# Design review: a nanobody against the JetD C-terminal domain protein

The target was the Wadjet protein JetD C-terminal domain-containing protein from Corynebacterium.

Target sequence: MSCTPTERHITYWGDLDAAGFAILNAVRAHFPHTTSLLMDTATVTEFQHLAVPDPGDGSAALTHLSTEEQRAYRLLFTACRLRIEQERIPFAHVNAVIHATLAAA

Starting nanobody, numbered sequentially along the chain: EVQLVESGGGLVQTGGSLRLSCTASGSISFNYRMGWYRQVPGTQYELVAGISSRGRTNYEDSVKGRFTISRDNAKNTLYLQMNSLKPEDTGMYYCAGFLGFLLLNSWGQGTQVTVSS

Here is the predicted structure of the unmutated complex.
């Protein structure tokens, strides 16, 4: 019996910036099972050399982020006012993470 | 329900070209990041080409220089021009947008690309 969840997985991947985390937050408010791709502290740490200033507005409360996503957001935006554009992350790295994530599911 | 409709696949010889198209049913916007993914049946999806909201493109190394992603926002259509095709490009190709990125039920039917040697 398959009512929804196994066929309706949303994986969101956005820029690591105030706007991107706000979008993830909004998506998860409607789809609680949403997971994120490359929006965690490991990604921030590995690709911080790609970071640039984030002019975004971080005043909204983001209550639907996971603990790890909150940590990444605080590390990058709250502490440093920085952002990482997702299209600068090498696709070899992206595909490796996709493969590991889908294999674990 | 949002449906993405991929088309343009087919059987082609090594060295050939195909142009894939992706249109959305309904009122979804392609003004966020979009990508083309491919999958050999029974394996995992591989992101091969992506385009940002500002039009910046990026490619998986094995297709760089051969594939070109583009978008016509007025027609809400995403394209993938595939040149110099190789047998290893064979697979089912899907497009995905911001609302259903990697969502299995939001994937369209896909379009099969088969490259013979």
């Amino acid at each position: 019996m398959s009512c929804t969840p196994t066929e309706r997985h949303i994986t969101y991947w956005g820029d690591l910036d105030a706007a991107g985390f706000a979008i993830l937050n909004a998506v998860r408010a409607h789809f609680p099972h949403t997971t994120s791709l490359l929006m965690d502290t490991a990604t921030v740490t590995e690709f911080q050399h790609l970071a640039v200033p984030d002019p975004g507005d971080g005043s909204a409360a983001l209550t639907h982020l996971s603990t790890e996503e909150q940590r990444a957001y605080r590390l990058l935006f709250t502490a440093c006012r920085l952002r990482i554009e997702q299209e600068r992350i090498p696709f070899a790295h992206v595909n490796a993470v996709i493969h590991a994530t889908l294999a674990a599911a | 329900e949002v449906q993405l409709v991929e088309s343009g696949g087919g059987l082609v010889q090594t060295g050939g070209s195909l142009r894939l198209s992706c249109t959305a049913s309904g009122s979804i916007s392609f003004n966020y990041r979009m990508g083309w993914y491919r999958q050999v049946p029974g394996t995992q999806y591989e992101l091969v080409a992506g385009i940002s909201s500002r039009g910046r493109t990026n490619y998986e190394d094995s297709v760089k220089g051969r594939f070109t992603i583009s978008r016509d926002n007025a027609k809400n259509t995403l394209y993938l021009q595939m040149n110099s095709l190789k047998p290893e490009d064979t697979g089912m190709y899907y497009c995905a947008g911001f609302l259903g990125f990697l969502l299995l039920n939001s994937w369209g039917q896909g379009t099969q690309v088969t490259v013979s040697s």

All structures and binding effects described here were computed, and none was measured in a laboratory.

## 1. L99P/L103I

In the binder's CDR3, L99 had no steady partner, while L103 rested against target R8 and H9. Predicted affinity was essentially unchanged, so the starting design remained the current lead. P99 met target Y12 while I103 only grazed H9 and I10, possibly an even trade.

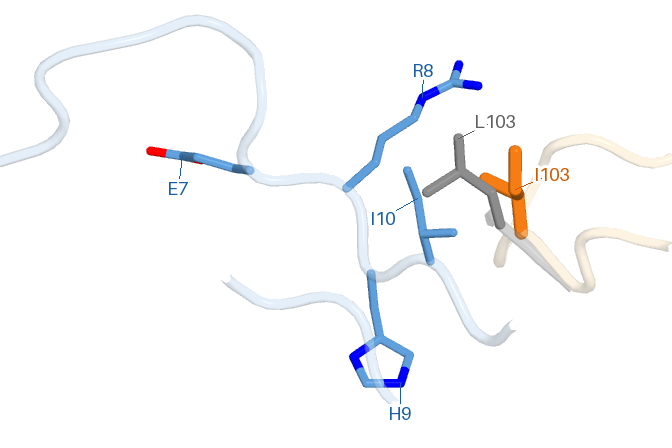
L103I beside target R8, H9 and I10, with the old side chain gray, the new one orange and target residues blue. Each close-up shows one of several predicted models, with close polar atoms joined by dashes; the text counts only contacts that most of the models share.

## 2. G50Y/R56G

In CDR2, G50 skimmed target F91, and R56 formed a salt bridge with target E85. The candidate tied with the lead in silico and was set aside. Y50 lay against target W13, E87 and F91 and hydrogen-bonded to the Q86 backbone, perhaps offsetting the lost bridge.

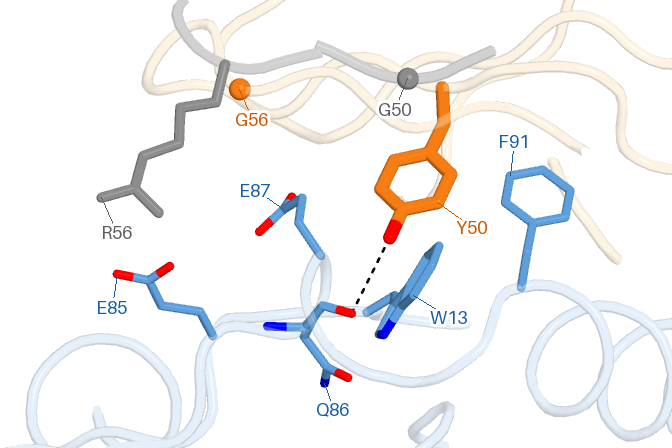
G50Y/R56G among target W13, E85, Q86, E87 and F91.

## 3. Y32W/S52D

Y32 in CDR1 brushed target I23, and S52 sat against target E87. The pair was predicted to destabilize the complex. No reliable binding geometry emerged, though repulsion between D52 and the acidic target E87 was a plausible cause.

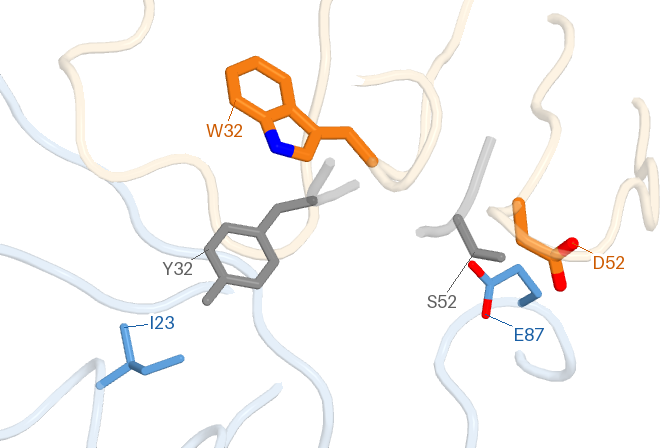
Y32W/S52D near target I23 and E87.

## 4. Y32F/G50K/F101T

Y32 and G50 made only glancing contacts, whereas F101 paired its backbone with that of target strand residue T11. This candidate underperformed in silico. It could not be placed with confidence, leaving the responsible swap unknown.

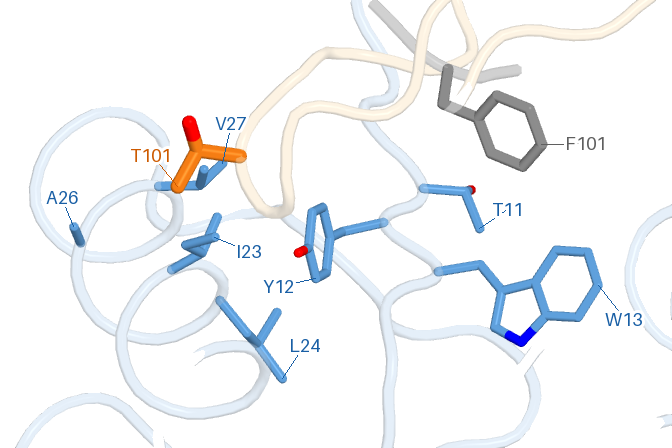
F101T laid onto the earlier pose, near target T11, Y12, W13 and V27.

## 5. G50L/R56H/N105Q

G50 bordered target F91, R56 bridged to target E85, and N105 had no regular partner. The modelled interaction got weaker, and the pose became uncertain. Candidate 2 had tolerated bulk at 50 together with loss of the bridge, so neither offered a simple explanation.

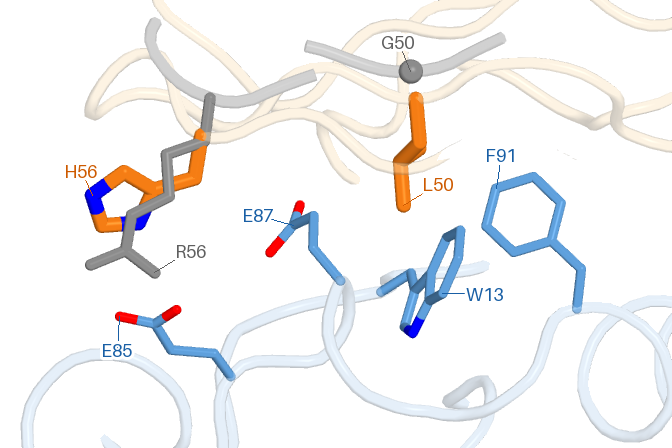
G50L/R56H with target W13, E85, E87 and F91.

## 6. N58I/L99W

N58 hydrogen-bonded to the target's E87 backbone and leaned on F91; L99 lacked a steady contact. The result was inferior by the score, with no dependable placement. Isoleucine's side chain cannot form that bond, but the bulky tryptophan could also have been responsible.

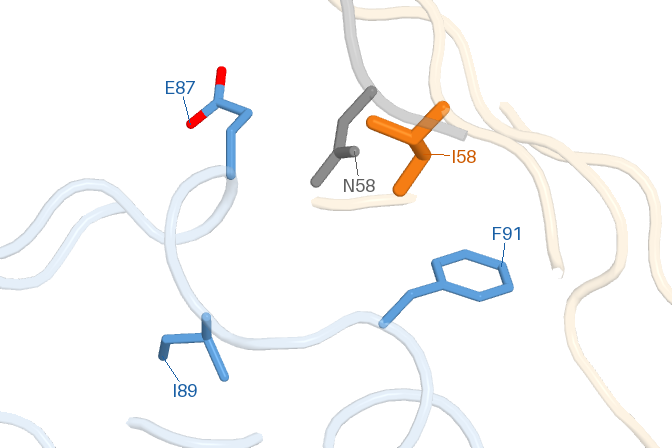
N58I beside target E87, I89 and F91.

## 7. R33T/N105Y

R33 in CDR1 formed salt bridges with target D15 and E87 and a hydrogen bond with Q86, while N105 was unengaged. Predicted affinity was lower, and the binding mode was unresolved. Removing a long, positive side chain from this acidic patch was the likelier cause.

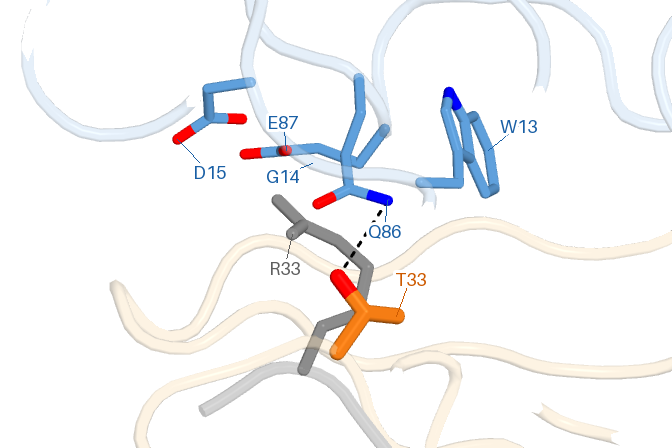
R33T facing target D15, Q86 and E87.

## 8. Y32R/F98D

Y32 lightly touched target I23, as F98 in CDR3 did target Y12. The modelled interaction got much stronger, and this candidate became the current lead.

R32 found no steady partner, but D98 hydrogen-bonded to target Y12 and paired backbones with W13. Binder G100 gained a backbone bond to target T11, and binder L99 reached target V27. A small polar residue at 98 may have let CDR3 settle along the target strand, although neither swap was tested alone.

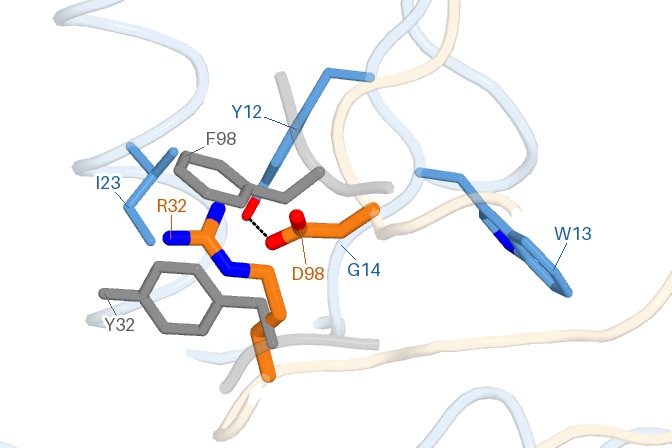
Y32R/F98D with target Y12, W13, G14 and I23.

## 9. G50K/D98A/L99W

G50 grazed target E87 and F91, D98 bonded to target Y12 and W13, and L99 nestled against target Y12 and V27. Predicted affinity fell far below the lead's. No trustworthy pose remained; losing the aspartate's hydrogen bond or crowding the strand with tryptophan could have contributed.

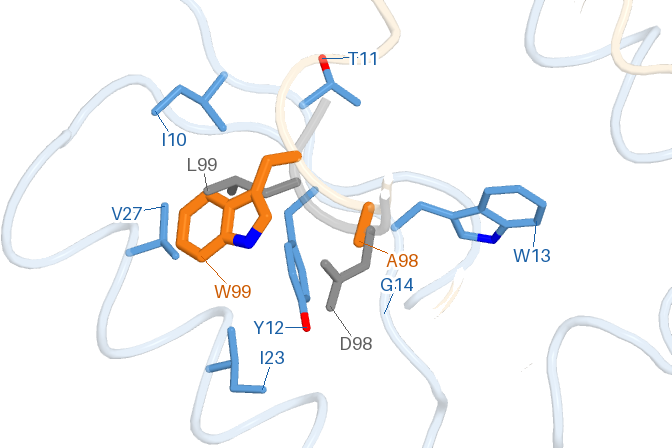
D98A/L99W near target Y12, W13 and V27.

## 10. I51R/N58R/L99T

I51 skimmed target E87, N58 bonded to the target backbone at E87 and I89, and L99 covered target Y12 and V27. By the score, the candidate was far inferior. The binder shifted: R58 kept the backbone bonds, R51 had no steady partner, and T99 only brushed target Y12 and I23. Lost hydrophobic packing may have mattered.

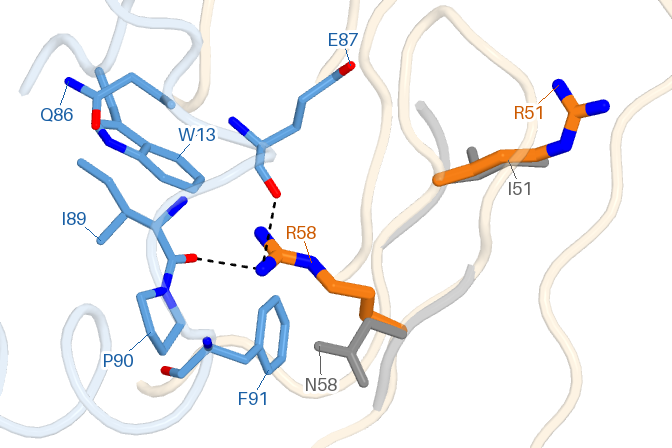
I51R/N58R near target E87, I89 and F91, with the old binder laid onto the new pose.

## 11. R54K/N58Y

R54 lay against the similarly charged target R83, while N58 held the target's E87 and I89 backbone. These swaps were predicted to destabilize the complex severely. The pose was unreliable, but since lysine kept the charge, suspicion fell on the large ring at 58.

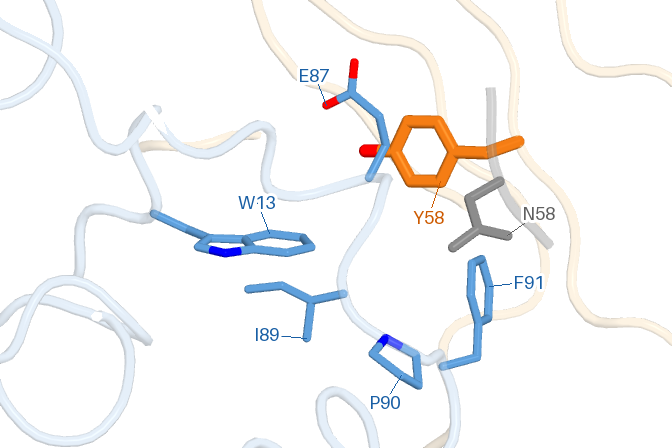
N58Y beside target E87, I89, P90 and F91.

## 12. S52N/N58M/L103P

S52 hydrogen-bonded to target E85, N58 to the target's E87 and I89 backbone, and L103 rested on target H9. In silico, the candidate underperformed the lead. N52 bonded to target E87, P103 scarcely reached target H9, and M58 contacted target E87, F91 and V94 without hydrogen bonds. The added nonpolar contact apparently did not compensate for the other changes.

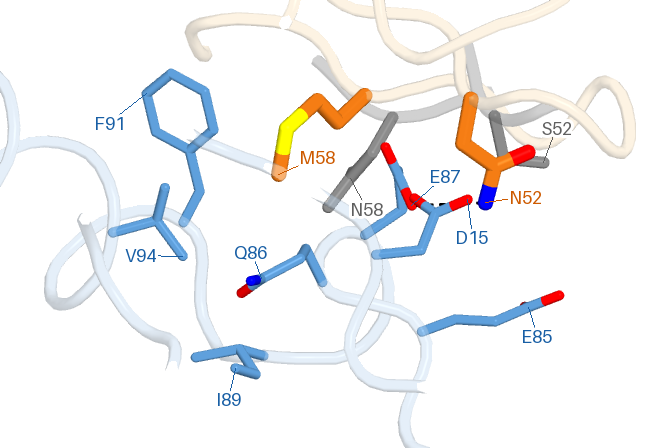
S52N/N58M among target E85, E87, F91 and V94.

## 13. L102Y/L104Q

Binder L102 grazed the target's T11 and L102, and binder L104 had no consistent contact. The modelled interaction held about level, and the lead was retained. Y102 brushed target H9 and T11, and Q104 target R8 and I10, suggesting that both positions were peripheral.

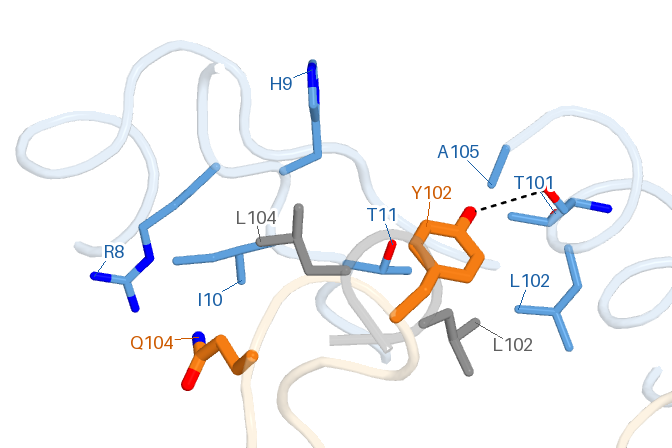
L102Y/L104Q near target R8, H9, I10 and T11.

## 14. R33G/N58Q/D98Y

R33 bridged to target E87, N58 bonded to the target's E87 and I89 backbone, and D98 engaged target Y12 and W13. Predicted affinity was much lower. In a shifted pose, G33 lost contact, Q58 bonded to the target's E87 and F91 backbone, and Y98 lay on target W13 and E87 without pairing to the strand. Removing polar anchors from both CDR1 and CDR3 probably hurt.

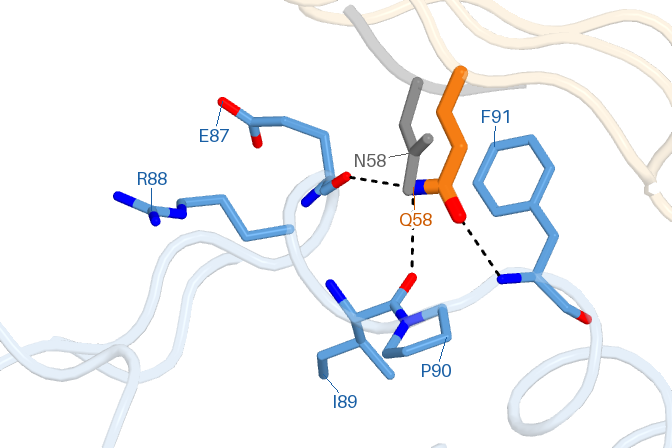
N58Q beside target E87, P90 and F91.

## 15. N58G/N105D

Besides bonding to the target backbone, N58 pressed against target E87 and F91; N105 was still unengaged. The candidate outperformed the lead in silico and replaced it.

G58 made only faint contact and D105 no steady one, yet binder R32, S53 and E60 gained contacts with target I23, D15 and F91, respectively. The bonds from N58 thus appeared dispensable. Glycine may have made room for a closer fit, though D105 could have contributed indirectly.

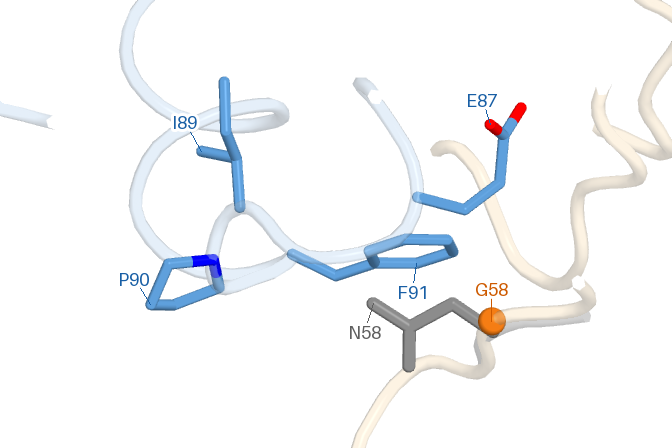
N58G with target E87, I89, P90 and F91.

## 16. R33Y/D98W

R33 bonded to the target's W13 backbone and bridged to E87, while D98 held target Y12 and W13. The modelled interaction weakened sharply, and no credible pose was found. Large aromatics seemed poor substitutes for these charged, hydrogen-bonding side chains.

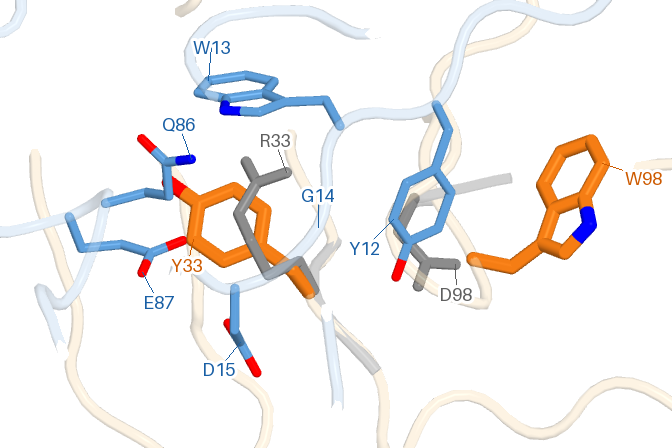
R33Y/D98W laid onto the earlier pose, near target Y12, W13, D15 and E87.

## 17. D98S/L99K/G100E

D98 bonded to target Y12 and W13, L99 contacted target Y12 and V27, and G100 paired backbones with target T11. The trio proved far inferior by the score. S98 kept the pairing with target W13 but lost the Y12 hydrogen bond, K99 merely skimmed the strand, and E100 disengaged. Long charged side chains probably suited this partly hydrophobic surface poorly.

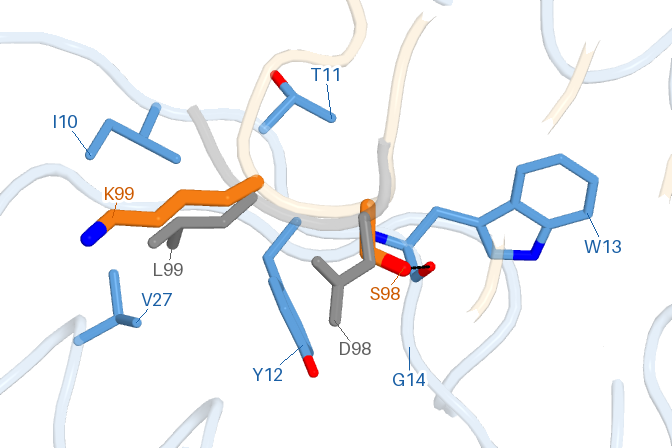
D98S/L99K along target T11, Y12, W13 and V27.

## 18. S52N/Y59H/L99I

S52 now only brushed target D15, E85 and E87, Y59 grazed target F91, and L99 sat on target Y12 and V27. Together the swaps were predicted to stabilize the complex, and all were kept.

N52 hydrogen-bonded to target E85 and E87, I99 extended its packing to target I10, and H59 stayed marginal. Binder R54 gained salt bridges with target D17 and D54, while binder R33 lost its bridge to target E87. Better polar pairing and hydrophobic fit may both have helped, but no swap was isolated.

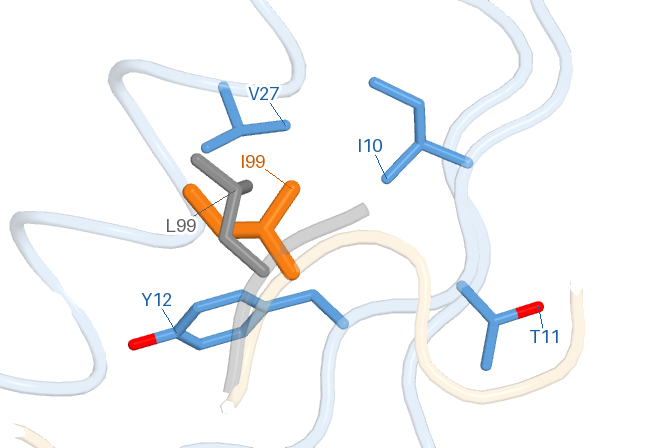
L99I against target I10, Y12 and V27.

## What the predictions favored

Candidate 18 was the best overall, carrying Y32R/S52N/N58G/Y59H/F98D/L99I/N105D, with a confidently modelled interface and far higher predicted affinity than the start.

Final sequence: EVQLVESGGGLVQTGGSLRLSCTASGSISFNRRMGWYRQVPGTQYELVAGINSRGRTGHEDSVKGRFTISRDNAKNTLYLQMNSLKPEDTGMYYCAGDIGFLLLDSWGQGTQVTVSS

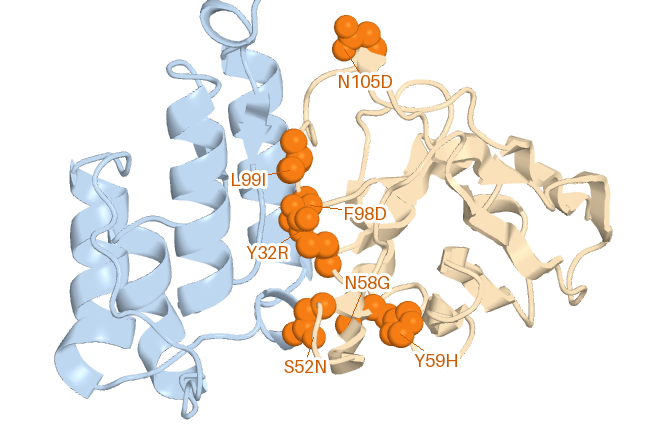
The final complex, with the target pale blue, the binder pale orange and side chains changed from the start as orange spheres.

The predictions favored a CDR3 paired along the target strand from T11 to W13, with aspartate at 98, a medium aliphatic residue at 99, glycine at 100 and phenylalanine at 101. Framework L47 added packing against target W13 and F91.

Around the target's acidic D15, D17, E85 and E87, they favored positive charges and hydrogen-bond donors, supplied by binder R33, N52, S53, R54 and R56, with glycine nearby at 58. Binder positions 102 and 104 appeared tolerant.

Because swaps always came in groups, the cautions remained inferences. The predictions disfavored binders that replaced R33 or D98, put an acid at 52, enlarged position 58, or carried tryptophan, threonine or lysine at 99.